An interface that spans both helix and strand poses a double chemical problem. The binder has to cover nonpolar side chains that lie among charged ones, and it has to meet the hydrogen-bonding groups along an exposed stretch of backbone. A bacterial HK97 gp10 family phage protein presented such a site to a nanobody of 126 residues.

The target sequence was: MAKSRLKIKIEGADDVLRAFDRFDKASRENLRSTVRKNANALRKAIKNRAPVDSGNLRDSIAAKYDKDGLGADVGPTKPKGSHAHLLEFGTVKMPARPFITPSAEEQRPKYLDDVRKAVKGAIP

The starting nanobody sequence was: DVQLVESGGGLVQAGGSLRLSCAASGFTFEILLDYWGRQAPGKGREWVSGINDDGSSTAYASSVKGRFTISRDNAKNTLYLQMNNLKPEDTALYYCVKIFLDVENTALYPSLFLYWGQGTQVTVSS

Predicted starting complex, target first:
């Protein structure tokens, strides 16, 4: 199924993160909030771009969050969205009508700016 | 490779002052945030103070507010902690930490990298 994935990857020594647990908890909550905000914005953008003759497809578009809240899959869900990849990429008989990839590209600068704000906002 | 080197620690009597420095080198990523942390013997690590990339926002743990001042000199890539009116409970290994952002992908996958130094010891005698 065609989807867009939105994630924040935290790298470096895990012991650095655990070493400053109170600050780490605040930063992670800010980042989880950023993921929720931007996944919802991406969901709406994908719905707005979905071909209008695909009302069931548009209704199928959802966000599914990772257990840790630092990532999400955003896109069409089964059964109403089962043919999304055919629309996104086209077939030999049907030209592509992309709606997922362009939405993710449009969201990227907003998402990165919100990540910056989330980290900087951990300073009270 | 990113390197963070703390200095300026030492032995000081209660009521005294020290200025810690953290020199940074070897980085190419965007710096978002710097902070100081500390770890007293047999205790967990404590966040002490933070400062954003342009120095416009600072914050302090309640235990050090009014006594410690964080600052940065971006021309020297150096973070400072001025510690005044030191108390025995300030005795700890002090670390600087930097948070970097790497945005190299098109799939909404930024990475945050966290680095810390080896620390500089501060010991406050009563």

All structures and binding outcomes described here were computed, and none was measured. Residues are numbered sequentially along each chain, without an antibody numbering scheme. Each trial was made on the baseline, the best design up to that point.

In the starting model, the binder's CDR3 ran alongside the target strand from K7 to E11, pairing backbone with backbone, while CDR1 and nearby framework residues covered target F20, F23, V119 and I123. Binder E30 and D53 formed salt bridges with target R116 and K120, respectively.

Trial 1 swapped L to Q at position 32 and V to Q at position 103, and the binder was predicted to hold the target far more loosely. Binder L32 had rested against target R116 and V119, while V103 had touched target L112 and made a backbone hydrogen bond to target R108. The variant could not be placed reliably. Polar amides may have suited these nonpolar contacts poorly, but neither swap was tested alone.

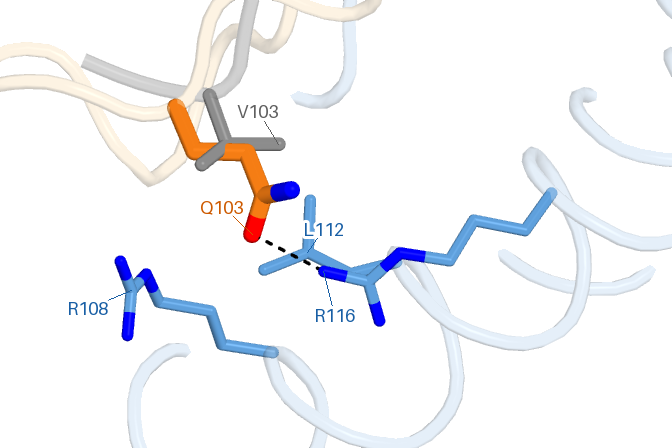
The V to Q swap at position 103 is shown near target R108, L112 and R116, with the old side chain gray, the new one orange and target residues blue. Only one of the repeated predictions is pictured each time, with dashes for its possible hydrogen bonds; the text follows the consensus of the predictions, so the two can differ.

Trial 2 combined L to F at position 108 with F to L at position 113, and the modelled complex was about as tight as the baseline. Binder L108 had contacted target L6, A104, R108 and Y111 and paired with the backbone of K7. The phenylalanine kept target A104 and R108 and reached I8, but gave up the others. At position 113, leucine lost steady contact with target E11. New contacts elsewhere, including binder L112 against target I10, may have offset these losses. The baseline was unchanged.

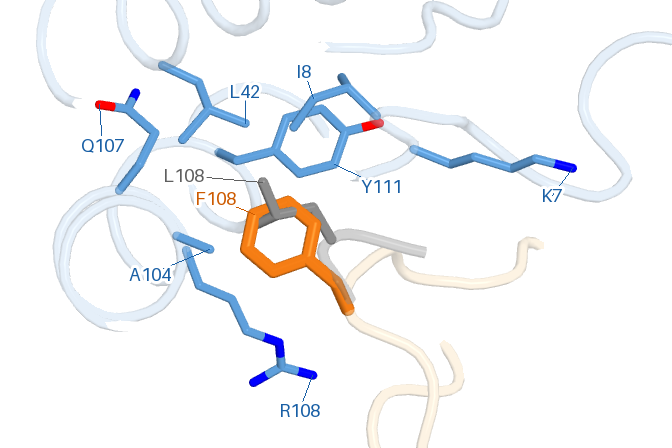
The L to F swap at position 108 is shown with target I8, A104, R108 and Y111.

Trial 3 made L to F at position 108 alone and gave a weaker predicted binder. The ring retained target L6, A104 and R108, and the backbone still paired with K7, but contact with target Y111 disappeared, as did the hydrogen bond from binder N105 to target R108. Comparison with trial 2 suggested that leucine at position 113 had compensated for an unfavorable ring at 108.

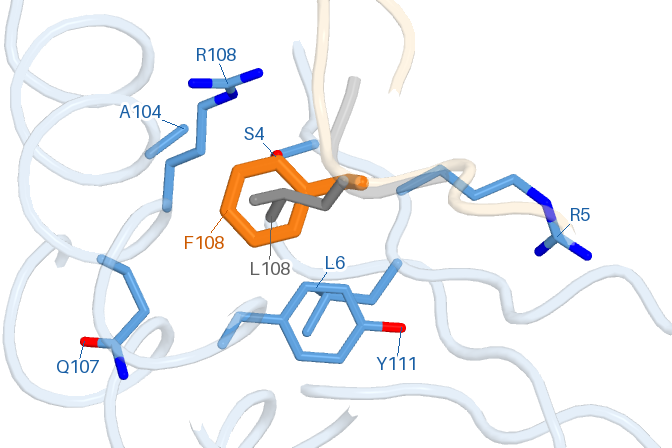
The L to F swap at position 108 is shown with target L6, A104, R108 and Y111.

Trial 4 swapped Y to Q at position 109, and the binder was predicted to bind more tightly. The tyrosine had lain against target R5 and K7, whereas the glutamine lay against K7 and K9. A flexible, neutral polar side chain plausibly fitted better between these lysines, which project from the same face of the strand. This variant became the baseline.

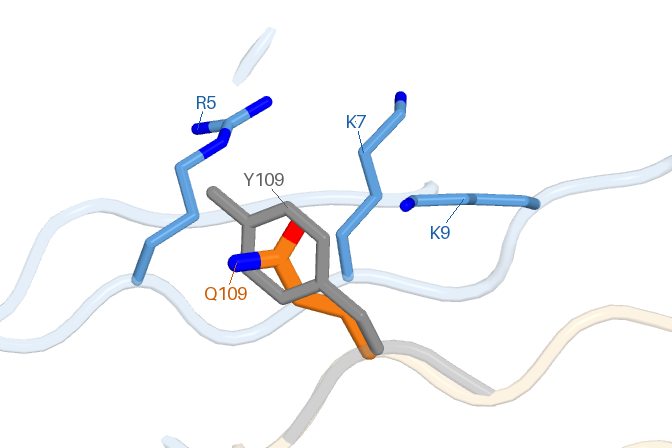
The Y to Q swap at position 109 is shown with target R5, K7 and K9.

Trial 5 paired A to P at position 107 with F to L at position 113, and the computed complex was tighter than the baseline. Proline kept alanine's backbone hydrogen bond to target R108, and leucine kept phenylalanine's contact with target E11, so the contacts offered little explanation. Proline may have restrained the loop, and the earlier comparison hinted at a benefit from leucine, but their shares could not be separated. Both swaps were carried forward.

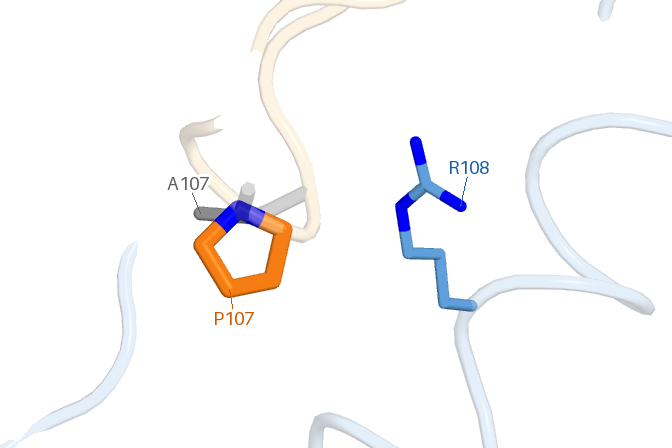
The A to P swap at position 107 is shown beside target R108.

Trial 6 introduced L to Y at position 32 and L to V at position 112, giving a far weaker predicted binder. The tyrosine made no stable contact in place of those with target R116 and V119. Binder L112 had reached target I8, L31 and V119 and paired with the backbone of K9 and E11, whereas valine touched only target V16. The nanobody shifted and lost further CDR1 contacts, suggesting that one or both leucines helped to set its position.

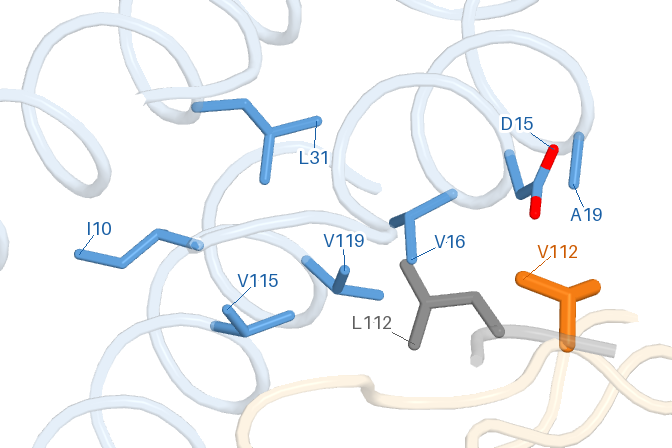
The L to V swap at position 112 is shown with target V16, L31 and V119.

Trial 7 swapped P to R at position 107 and L to I at position 108, and predicted binding became much looser. Position 107 kept its backbone hydrogen bond to target R108, although the swap brought a positive charge near that arginine. The isoleucine touched only target R5, losing leucine's helix contacts and strand pairing. Either charge repulsion or the altered branching could have contributed.

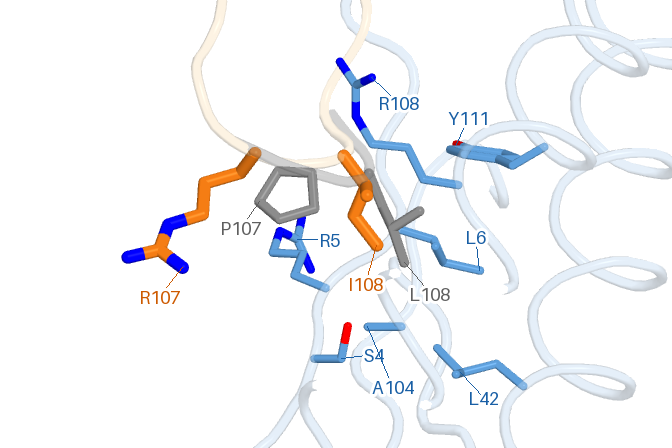
The swaps P to R at position 107 and L to I at position 108 are shown with target R5, L6, A104, R108 and Y111.

Trial 8 changed L to D at position 108, and the modelled complex was far less tight than the baseline. Aspartate preserved the backbone pairing with target K7 and formed a salt bridge with target R108, but it lost the packing against L6, A104, R108 and Y111. The ion pair apparently could not repay the loss of buried nonpolar surface.

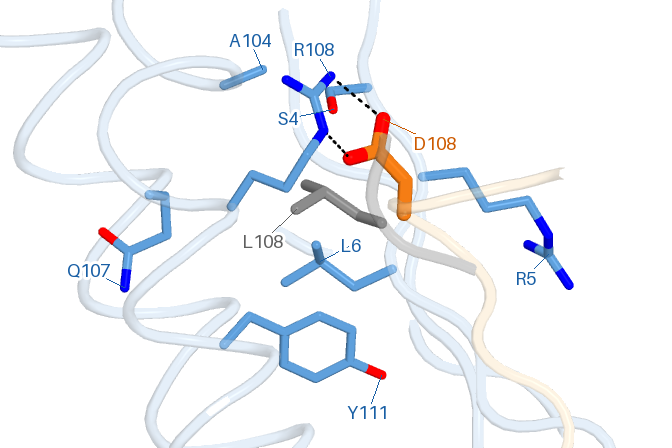
The L to D swap at position 108 is shown with target L6, A104, R108 and Y111.

Trial 9, L to S at position 108, produced a much weaker binder in the prediction. Serine kept only the backbone pairing with target K7, and the neighboring binder P107 lost its hydrogen bond to target R108. Since a small neutral residue also fared badly, the missing leucine side chain seemed a likelier common cause than charge.

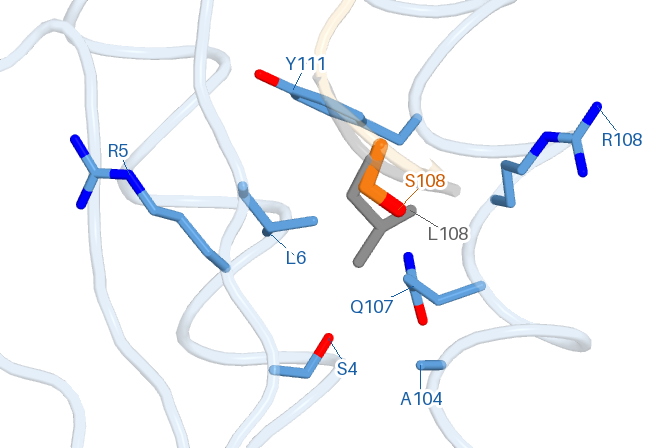
The L to S swap at position 108 is shown with target L6, A104, R108 and Y111.

Trial 10 swapped S to G at position 111 and L to D at position 113, and the binder was expected to bind more loosely. Serine's hydrogen bond to target E11 disappeared, and glycine only grazed target K9. Aspartate placed a negative charge close to target E11, where leucine had packed. The lost bond, the repulsion and a more flexible backbone were all plausible costs.

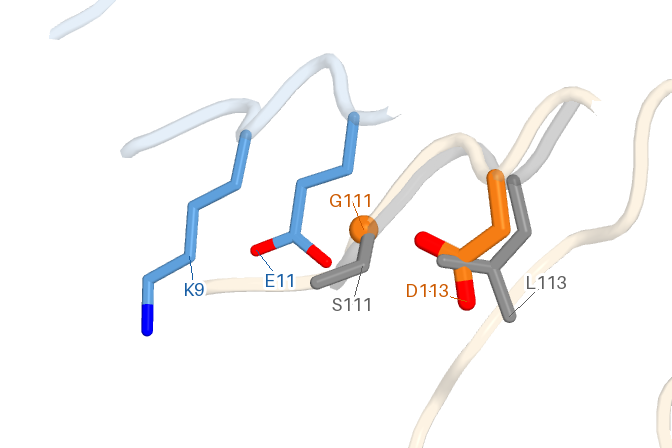
The swaps S to G at position 111 and L to D at position 113 are shown with target K9 and E11.

Trial 11 combined Q to E at position 109 with P to V at position 110, and the complex was predicted to be about as tight as the baseline. Glutamate lay against target K7 as glutamine had, without forming a salt bridge. Valine, which has the backbone NH that proline lacks, added pairing with target K7 and exchanged contacts with target Y111 and L112 for I8 and V115. Gains and losses may have balanced, and neither swap was kept.

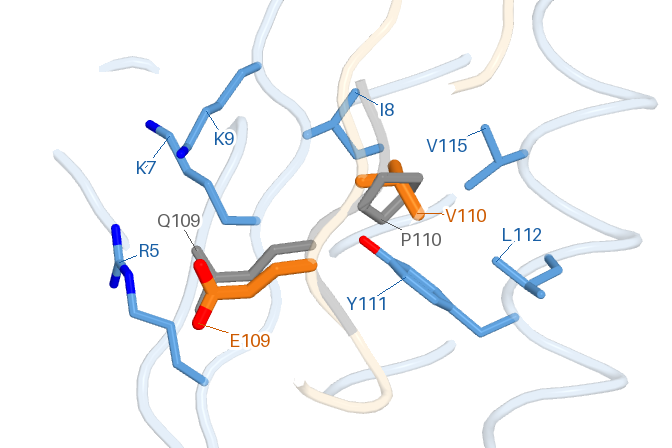
The swaps Q to E at position 109 and P to V at position 110 are shown with target K7, I8, K9, Y111, L112 and V115.

Trial 12 introduced L to W at position 33 and S to Y at position 111, yielding a far weaker computed binder. Binder L33 had bridged target F23, V119 and I123, but tryptophan reached only I123. Tyrosine traded serine's hydrogen bond to target E11 for one to K9 and lay against both residues. The indole may have been too bulky for its patch, although the tyrosine could also have been responsible.

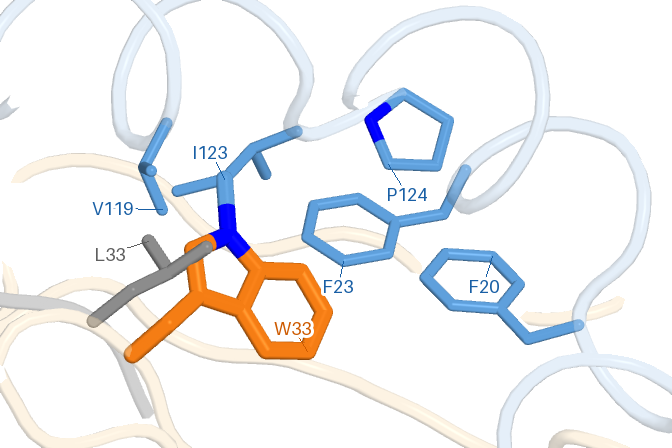
The L to W swap at position 33 is shown with target F23, V119 and I123.

Trial 13 swapped P to S at position 110 and L to M at position 114, and the variant was predicted to bind much like the baseline. Serine lost proline's contact with target L112 but added hydrogen bonds to target Y111 and the K7 backbone. Methionine kept leucine's contact with target L17 and pairing with E11, while reaching I10 and pairing with A13. The additional hydrogen bonds brought no evident gain, perhaps because they replaced bonds to water, and the baseline stood.

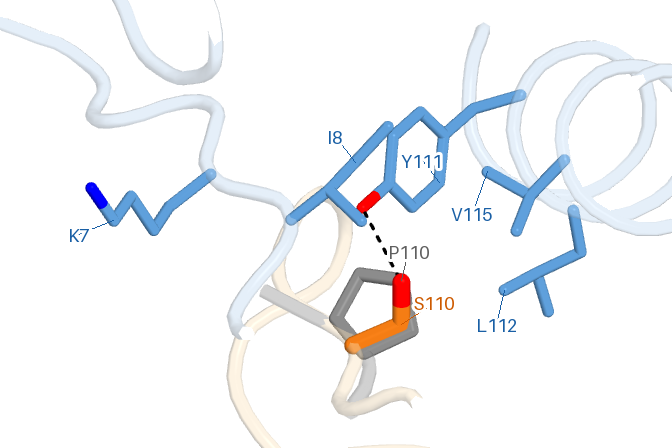
The P to S swap at position 110 is shown with target K7, Y111 and L112.

Trial 14 paired L to I at position 108 with L to Y at position 113, and the modelled complex was much less tight than the baseline. Isoleucine kept all of leucine's partners, including target A104, R108 and Y111, and tyrosine still lay against target E11. The contacts did not explain this large loss, nor could it be assigned to either swap.

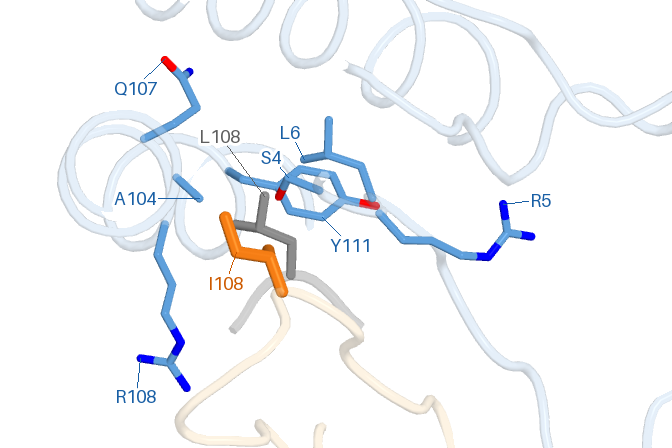
The L to I swap at position 108 is shown with target L6, A104, R108 and Y111.

Trial 15 made L to Y at position 32 and Q to P at position 109, giving a far weaker predicted binder. The original residues had touched target R116 and V119, and target K7, respectively, but no dependable arrangement emerged for the variant. Tyrosine might have crowded the helix, or proline might have distorted the paired strand.

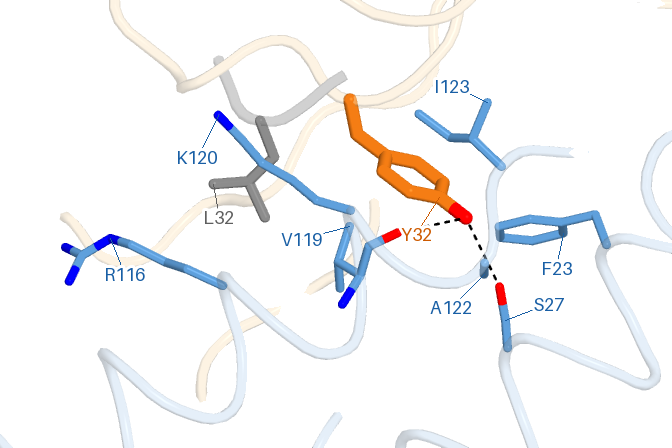
The L to Y swap at position 32 is shown with target R116, V119, K120 and I123.

Trial 16 swapped Y to F at position 35 and P to I at position 107, and the binder was computed to hold the target more tightly. Without the hydroxyl, the ring at 35 kept target F20 and F23 and also reached I123. Isoleucine retained proline's backbone hydrogen bond to target R108 and added packing against A104 and R108. Either swap could have helped by extending nonpolar contact, and both entered the baseline.

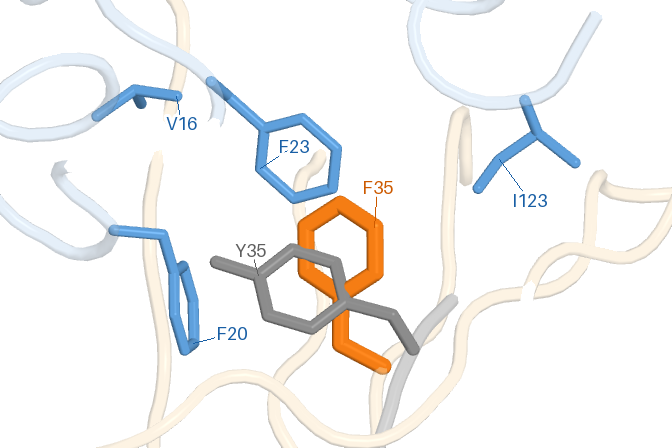
The Y to F swap at position 35 is shown with target V16, F20, F23 and I123.

Trial 17 combined I to F at position 99 with Q to D at position 109, and the predicted complex was less tight than the baseline. Phenylalanine exchanged isoleucine's contact with target V16 for L17 and F23, while aspartate stayed against target K7 without a salt bridge. Binder F35 lost target I123, and binder L108 lost its pairing with target K9, suggesting that the swaps had unsettled the surrounding fit. Neither was retained.

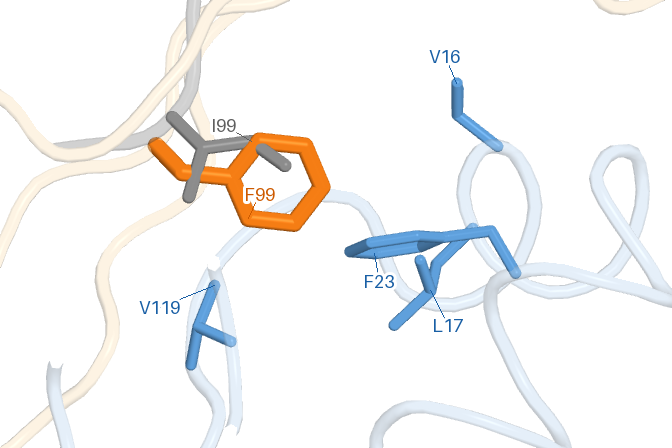
The I to F swap at position 99 is shown with target V16, L17, F23 and V119.

The best design overall was therefore that of trial 16, which had a confidently modelled interface and far stronger predicted binding than the start. Its net swaps were Y to F at position 35, A to I at position 107, Y to Q at position 109 and F to L at position 113.

Its sequence was: DVQLVESGGGLVQAGGSLRLSCAASGFTFEILLDFWGRQAPGKGREWVSGINDDGSSTAYASSVKGRFTISRDNAKNTLYLQMNNLKPEDTALYYCVKIFLDVENTILQPSLLLYWGQGTQVTVSS

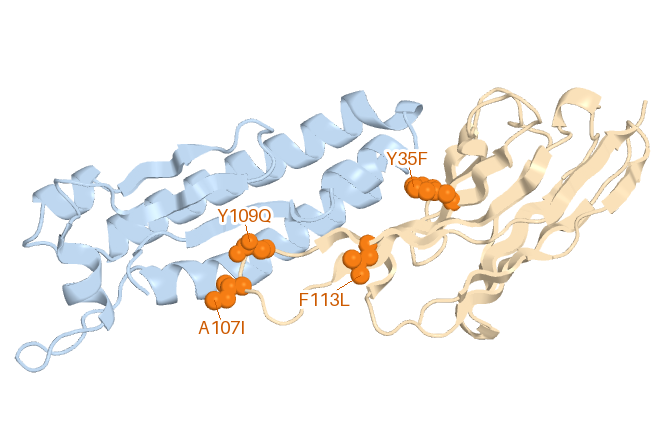
The whole final complex is shown with the target pale blue, the binder pale orange and the side chains that differ from the start as orange spheres.

Taken together, the predictions favored a binder that paired its CDR3 backbone with the target strand and covered the adjoining helices with well-fitted nonpolar side chains. The clearest preference was for leucine at binder position 108, against target A104, R108 and Y111. Phenylalanine, aspartate and serine each weakened predicted binding there, as did both variants carrying isoleucine. Leucines at binder positions 32, 33 and 112, gathered around target V119, also appeared worth preserving, although that evidence came from paired swaps. The salt bridges from binder E30 and D53 persisted but were never tested.

Around this core, the predictions favored glutamine at binder position 109 beside target K7, leucine at 113, and the combination of phenylalanine at 35 with isoleucine at 107. Position 110 tolerated valine or serine in the pairs tried, with backbone pairing maintained. The models argued against trading nonpolar packing for a salt bridge and, less directly, against placing an acidic side chain beside target E11 or an aromatic ring at binder positions 32, 33 or 99.